Substitutions in a nanobody against a Rickettsia HTH merR-type domain-containing protein

Target, the Rickettsia HTH merR-type domain-containing protein: MTNNKLTNKYYSASEVIKHLNIALHQLRYLETKNPDLSNYKINNRKYYTANDIDLLQKSLNKDITSLSTARIDILLTNFHNLSLQIKNILAAFSMTRV

Starting nanobody, numbered sequentially along the chain: QVQLVESGGGLVQAGGSLRLSCAASESTISNYEVGWFRQAPGPEREFVATISPSGGSTYYRNSVKGRFTISRDNAKNTVYLQMNNMKPEDTAVYYCAAVDVDDYTGNDDYDYWGQGTQVTVSS

Co-folded model of the target and the binder:
């Protein structure tokens, strides 16, 4: 029986920096701190596994210069606003209630 | 093809401020990561600051963090470096550089470079 670990998606550098909300140069810095990354390339472009992204995220979280209380508050507010938008869309879409 | 031109360099006293501009032409840089680098008299060009294509993520060399701010105005096709509380060790030729994130090879290579602008900080 084949499981999803054998078919896991590879992610581009563009997808990784969007997911981590970082700049490309910052990604290069994190890679120098994490030698256990898979270092997988297709056509000389670097790609990442889900495990690679997890390692990079953990490394980013250890860098105390990248965190701030104000930034966390902004993210929580954005998630709250998105949640309200989804709720309103579902209410409008799911049925004609009144 | 992107052409980059730096401006705003000059002479400033220690503790002073300068604002550098990196204007792009021939193509829009809104999809590029843009960075500032500097080279003092001596061996190596060093990273200063970088900004993601949307401007949502920035990253700084530790020695300039809190003093320098990188920003971008994609409508004007321009990236800025605001340099405050400048020190003599900030003296260098400053270069802007741009790279398409989708061309990342794992190396710290930028595809396009400006000609540089001299910044001199006197004590």
């Amino acid at each position: 029986m084949t499981n999803n670990k054998l078919t896991n998606k590879y992610y581009s550098a563009s997808e990784v920096i969007k997911h981590l909300n970082i700049a490309l140069h910052q990604l290069r810095y994190l890679e120098t701190k994490n030698p256990d990354l898979s270092n997988y390339k297709i056509n000389n472009r670097k790609y990442y596994t889900a495990n690679d992204i997890d390692l990079l995220q953990k490394s980013l979280n250890k860098d105390i210069t990248s965190l701030s209380t104000a930034r966390i508050d902004i993210l929580l507010t954005n998630f709250h606003n998105l949640s309200l938008q989804i709720k309103n869309i579902l209410a409008a879409f799911s049925m004609t209630r009144v | 093809q992107v052409q980059l031109v730096e401006s705003g360099g000059g002479l400033v006293q220690a503790g002073g401020s300068l604002r550098l501009s990196c204007a792009a032409s021939e193509s829009t840089i809104s999809n590029y990561e843009v960075g500032w680098f500097r080279q003092a008299p001596g061996p190596e060009r060093e990273f200063v600051a970088t900004i993601s294509p949307s401007g949502g993520s920035t990253y700084y060399r530790n020695s300039v963090k809190g003093r320098f701010t990188i920003s971008r105005d994609n409508a004007k096709n321009t990236v800025y470096l605001q340099m405050n509380n400048m020190k003599p060790e900030d003296t260098a030729v400053y270069y802007c550089a741009a790279v398409d994130v989708d061309d990342y090879t794992g190396n710290d290579d930028y595809d396009y470079w400006g000609q540089g602008t001299q910044v001199t900080v006197s004590s």

All structures and binding effects here are computed predictions rather than laboratory measurements.

1. The variant combining Ser52 to Leu and Ser57 to Lys in CDR2 with Asp102 to Ser and Gly106 to Val in CDR3 has lower predicted target affinity than the starting nanobody. Neither sequence settles into a reliable binding pose, so contacts cannot explain the drop, and no single substitution can be blamed. The starting sequence remains the baseline.

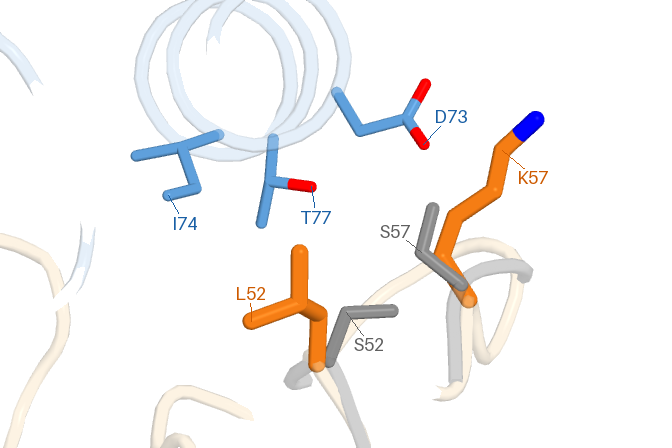
Ser57 to Lys and Ser52 to Leu near target Asp73, Ile74 and Thr77, with the old binder laid onto the new pose, old side chains in gray, new ones in orange and target residues in blue. The close-ups each come from a single predicted structure, whose polar contacts are dashed; a bond that most other predictions lack is treated as absent in the text.

2. With Tyr104 to Glu in CDR3, affinity for the target will probably decrease. A large aromatic ring gives way to a flexible acid, which may sacrifice useful packing surface, though the pose is too uncertain on either side to confirm that. Tyr104 stays.

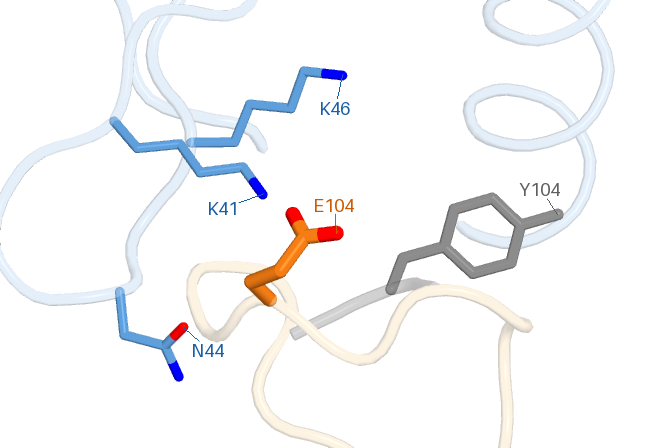
Tyr104 to Glu near target Lys41, Asn44 and Lys46, with the old binder laid onto the new pose.

3. Per the model, Thr105 to Ala in CDR3 probably leaves recognition of the target about where it was. The substitution removes a hydroxyl and the branching of the side chain, but neither version has a dependable pose to interpret. The baseline is unchanged.

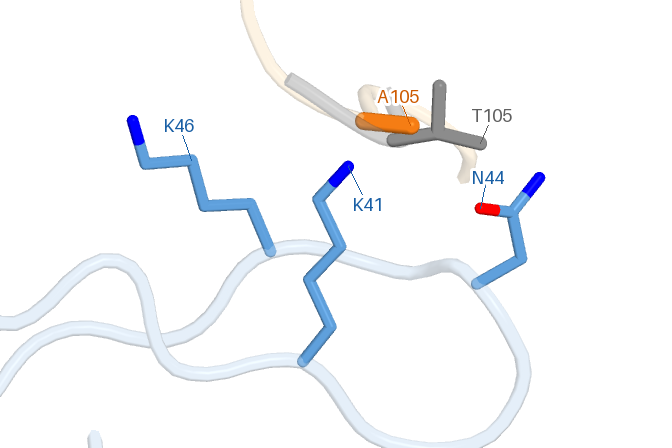
Thr105 to Ala beside target Lys41, Asn44 and Lys46.

4. Variant Tyr59 to Arg, in CDR2, has lower predicted affinity than the baseline. It swaps a flat ring for a long, positively charged side chain. The binding mode is still unresolved, so contacts offer no explanation, and the substitution is dropped.

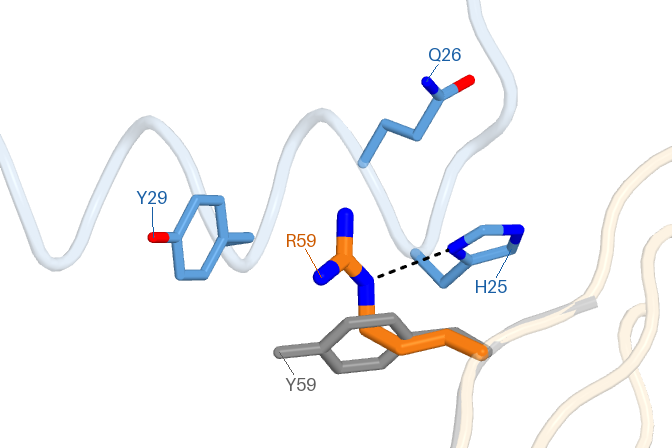
Tyr59 to Arg near target His25, Gln26 and Tyr29, with the old binder laid onto the new pose.

5. If Thr105 to Gln is made, affinity will probably stay put. Again there is no trustworthy pose, and a longer polar side chain does about as well as Thr or Ala. Thr105 is retained.

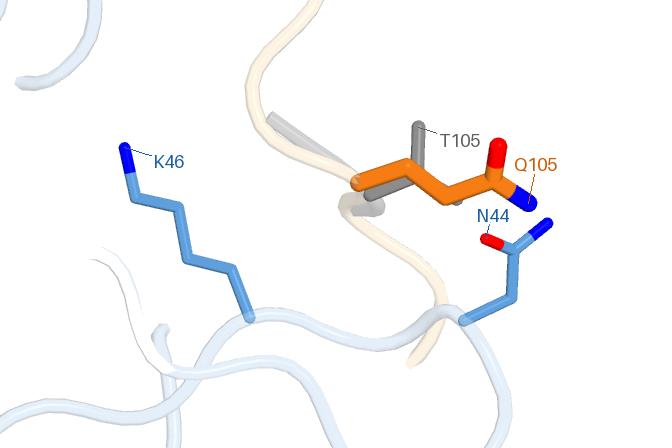
Thr105 to Gln beside target Asn44 and Lys46.

6. Per the model, Tyr59 to Phe probably enhances recognition of the target. Where the baseline has no clear pose, this variant has one, with Phe59 lying against His25, Gln26 and Tyr29 on a target helix. Only a hydroxyl has been removed. Taken with the Arg result, this suggests that the site suits a nonpolar ring and has either no room or no good partner for a polar tip. This variant becomes the baseline.

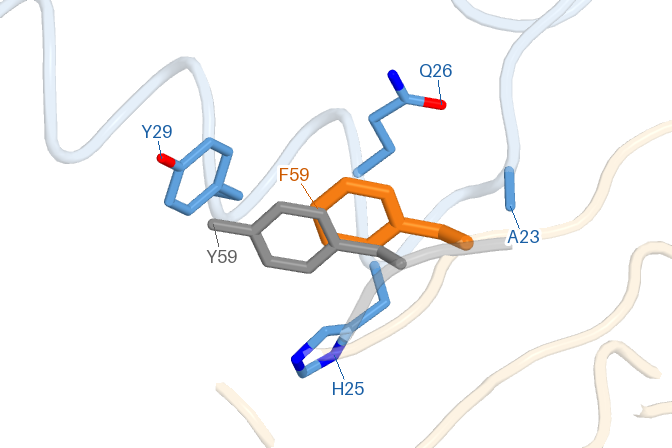
Tyr59 to Phe among target Ala23, His25, Gln26 and Tyr29.

7. The variant carrying Ser30 to Gly in CDR1, Phe59 to Tyr in CDR2, and Val101 to Ala and Thr105 to Pro in CDR3 has far lower predicted affinity. The defined pose disappears. In the baseline, Ser30 makes no steady contact, Val101 rests on target Ser14, Ile17 and Leu24, and Thr105 touches target Asn44 while its backbone hydrogen bonds to target Lys41. Undoing the gain at position 59 is a plausible cause, and Pro could distort CDR3, but the effects cannot be separated. None of these substitutions is kept.

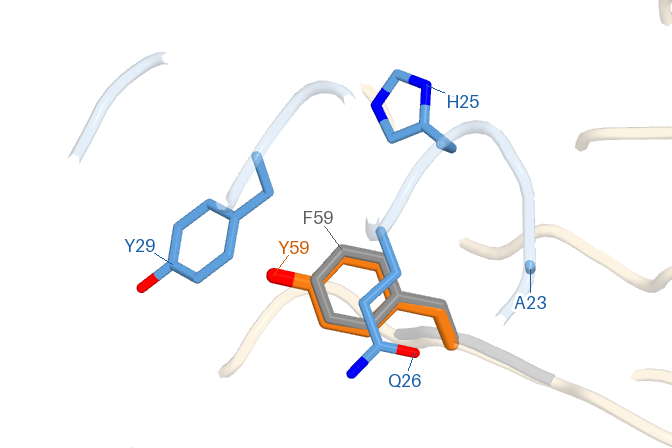
Phe59 to Tyr near target Ala23, His25, Gln26 and Tyr29, with the variant laid onto the earlier design's pose.

8. With Ser57 to Ala in CDR2, affinity will probably increase. Ser57 hydrogen bonds to both the backbone and the side chain of target Asn21 and packs against target Ile22 and Ala23. Ala57 keeps only the Ile22 contact, so the gain comes despite lost hydrogen bonds. Those bonds may barely repay the cost of stripping water from the hydroxyl, whereas a methyl group sits comfortably beside Ile. Ala57 joins the baseline.

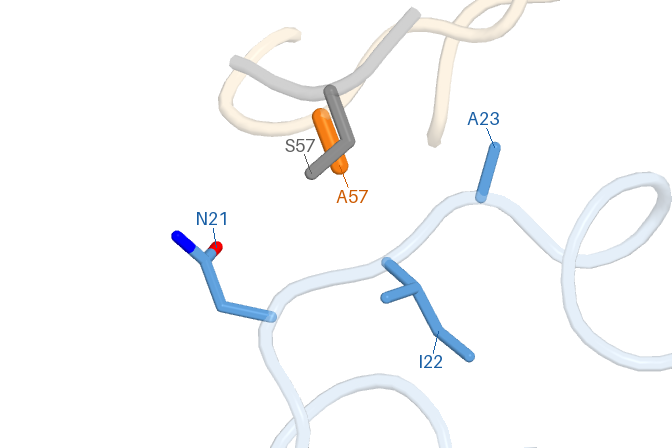
Ser57 to Ala beside target Asn21, Ile22 and Ala23.

9. Per the model, Val101 to Leu probably impairs recognition severely. Val101 fits against Ser14, Ile17 and Leu24 on the target's helices, while the Leu variant has no reliable pose at all. Both side chains are hydrophobic, so size and shape are the likely problem, with Leu reaching farther than this spot allows. The baseline keeps Val101.

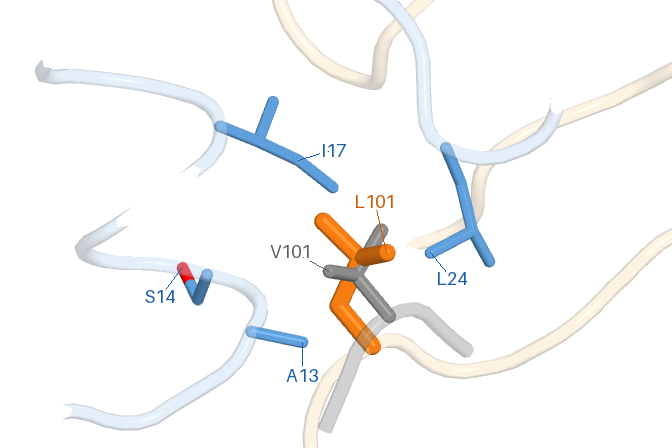
Val101 to Leu near target Ala13, Ser14, Ile17 and Leu24.

10. The variant with Asp102 to Tyr, Thr105 to Trp, Gly106 to Arg and Asp108 to Glu, all in CDR3, has far lower predicted affinity. It loses the pose in which the Asp102 and Thr105 backbones bond to target Arg45 and Lys41, Gly106 grazes target Arg28, Glu31 and Lys46, and Asp108 forms a salt bridge with target Arg28. Every replacement is larger, so crowding is a reasonable guess, though no one residue can be singled out. The baseline stands.

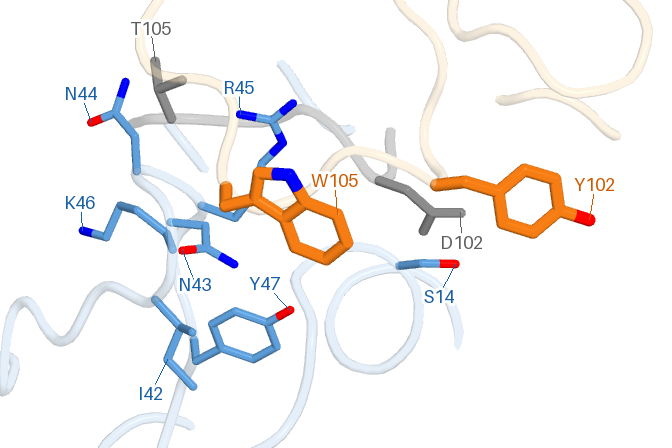
Thr105 to Trp and Asp102 to Tyr near target Ser14 and the stretch from Ile42 to Tyr47, with the variant laid onto the earlier design's pose.

11. With Asp103 to Glu in CDR3, affinity will probably hold steady. Either acid forms a salt bridge with Arg45 in a target loop, and in this baseline the flexible partners seem to absorb the extra methylene. Asp103 stays.

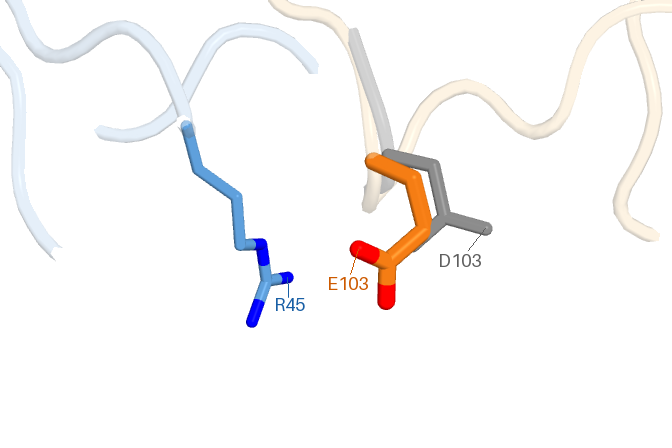
Asp103 to Glu opposite target Arg45.

12. Per the model, Asp108 to Leu probably improves recognition. Asp108 packs against target Arg28 and forms a salt bridge with it. Leu108 gives up the charge pairing but still touches Arg28, and it also reaches target Leu24 and His25. Covering more of this helix with a hydrophobic side chain apparently outweighs the salt bridge, whose benefit may be offset by the cost of desolvating the charges. Leu108 is carried forward.

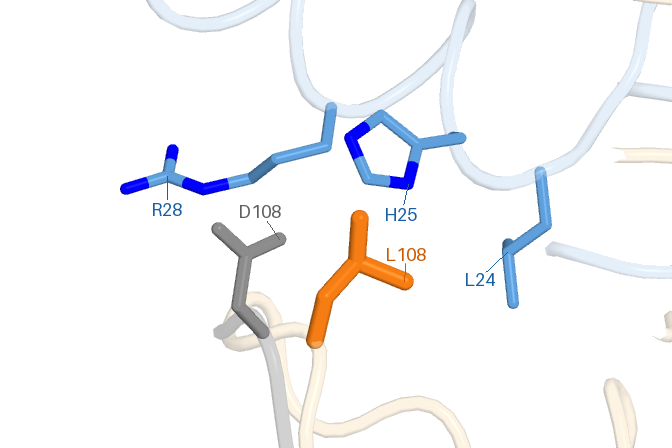
Asp108 to Leu against target Leu24, His25 and Arg28.

13. Variant Thr105 to Asn has predicted affinity similar to the baseline's. Both residues touch target Asn44 and hydrogen bond to target Lys41 through their own backbone. A main-chain bond can survive a side-chain swap, which fits the neutral results for Ala and Gln as well. Thr105 remains.

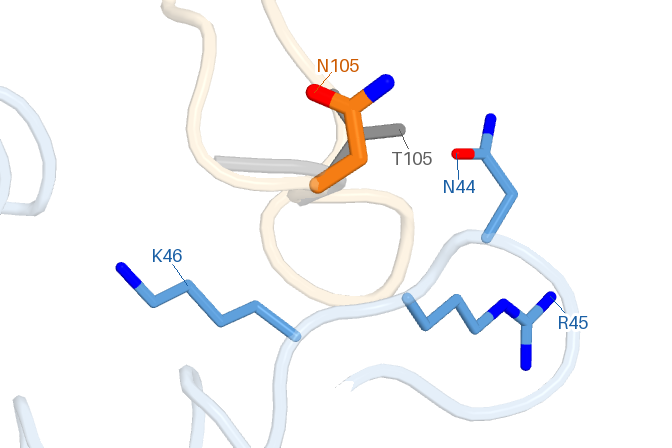
Thr105 to Asn beside target Asn44, Arg45 and Lys46.

14. When Asp103 to Glu is made on the baseline that now contains Leu108, affinity will probably fall sharply. The salt bridge to target Arg45 survives, but other contacts shift. Binder Phe59 loses target Tyr29, and binder Tyr110 loses its hydrogen bond to target His25, while binder Pro53 picks up target Ile17. The longer acid may nudge the whole nanobody out of position. A substitution that is neutral in variant 11 is therefore costly in this setting, and it is dropped.

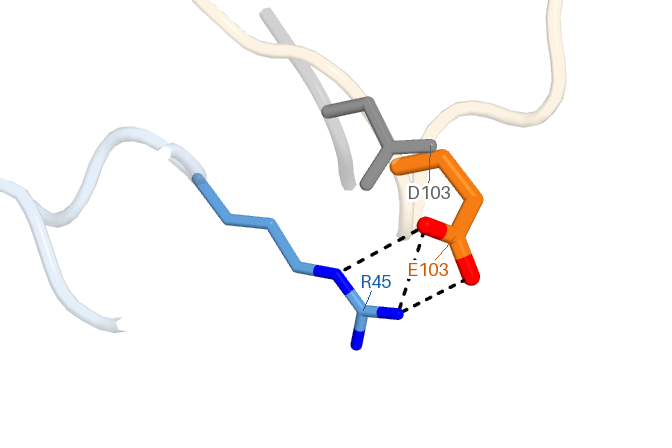
Asp103 to Glu opposite target Arg45, with the old binder laid onto the new pose.

15. Per the model, Asp102 to Arg probably leaves recognition intact. The Asp102 backbone hydrogen bonds to target Arg45, whereas Arg102 only brushes that residue, and binder Val101 loses its contact with target Ser14. The contacts do not show why these losses cost so little, but a negative charge appears unnecessary here. The baseline keeps Asp102.

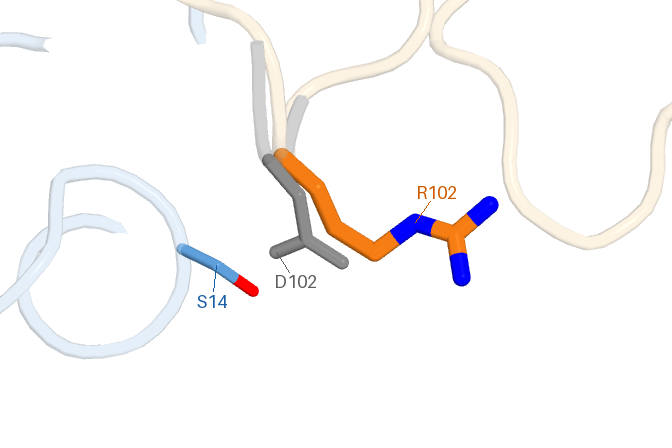
Asp102 to Arg near target Ser14.

16. Variant Glu33 to Asp, in CDR1, has far lower predicted affinity. Glu33 packs against target Ala23 and Leu24 and hydrogen bonds to the backbone of target Leu24 and His25, at the start of a helix where free amide groups welcome a carboxylate. Asp33 holds on to Leu24 alone. Binder Tyr110 also loses its bond to target His25, and binder Pro53 gains contact with target Ile17. Since the charge is the same, the shorter reach is the likely cause. Glu33 stays.

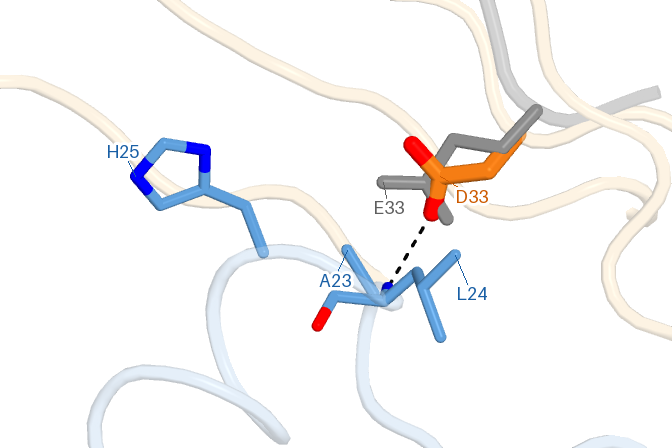
Glu33 to Asp beside target Ala23, Leu24 and His25.

17. With Val101 to Ala, Asp102 to Arg, Asp103 to Glu and Asp111 to Lys together in CDR3, affinity will probably increase. Ala101 keeps target Leu24 but lets go of Ser14 and Ile17. The backbone hydrogen bond at position 102 moves from target Arg45 to target Ser14, and Glu103 makes only glancing contact with Arg45 in place of the salt bridge. Position 111 has no steady contact before or after. Meanwhile, binder Val99 gains packing against target Leu24, and binder Tyr110 against target His25. The loop may be settling closer to that helix, but the credit belongs to the combination, since Arg102 alone is neutral and Glu103 alone is very costly on this baseline. All four substitutions are kept.

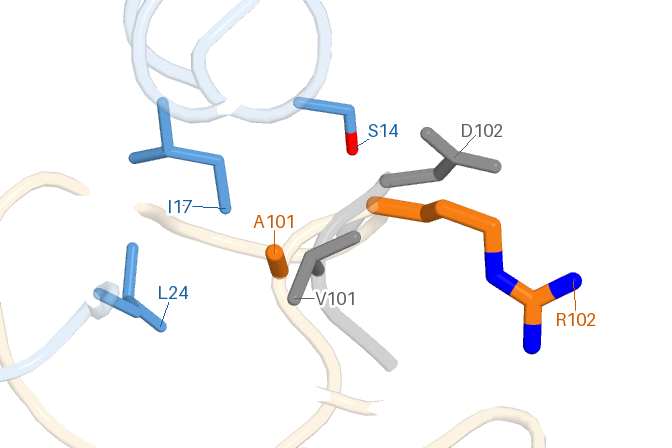
Val101 to Ala and Asp102 to Arg near target Ser14, Ile17 and Leu24.

Variant 17 is the best design overall, with a confidently modelled interface and far better predicted binding than the start. It carries Ala57, Phe59, Ala101, Arg102, Glu103, Leu108 and Lys111.

Final sequence: QVQLVESGGGLVQAGGSLRLSCAASESTISNYEVGWFRQAPGPEREFVATISPSGGATFYRNSVKGRFTISRDNAKNTVYLQMNNMKPEDTAVYYCAAVDAREYTGNLDYKYWGQGTQVTVSS

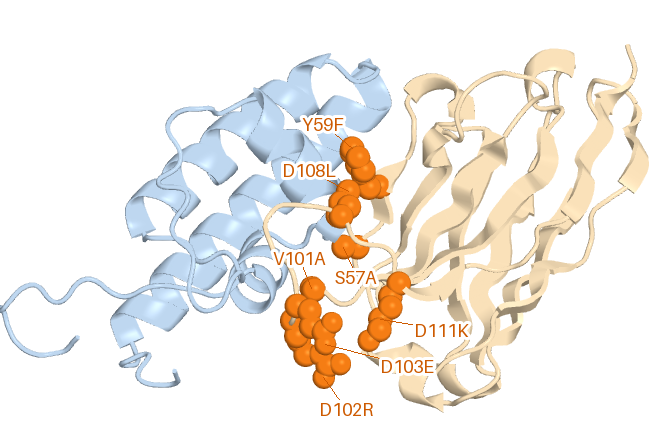
The whole final complex, with the target in pale blue, the binder in pale orange and side chains that differ from the start as orange spheres.

The predictions favor a binder that encloses target Leu24 and His25. Binder Glu33 should keep its full reach to their backbone, with Phe at 59 against target His25, Gln26 and Tyr29, and Leu at 108 against target Leu24, His25 and Arg28. Binder Phe37, Phe47, Thr50 and Tyr110 complete the surround of His25, while Val99 and a small nonpolar residue at 101 cover Leu24. Ala is preferred to Ser at 57, beside target Ile22.

The models also favor keeping binder Tyr104. In the final pose it packs against target Ala13, Leu24, Leu27, Arg28, Glu31 and Lys46, and hydrogen bonds to Glu31 and, backbone to backbone, to Lys46, which may explain the poor showing of Glu there. Binder positions 102, 105 and 106 hydrogen bond through their backbones, and 105 accepts several small or medium side chains.

The predictions argue against Asp at 33, Tyr or Arg at 59, Leu at 101, Glu at 104 and enlarging several CDR3 residues at once. They favor close nonpolar packing over preserving every salt bridge, and Glu103 shows that even a conservative substitution needs rechecking whenever nearby residues change.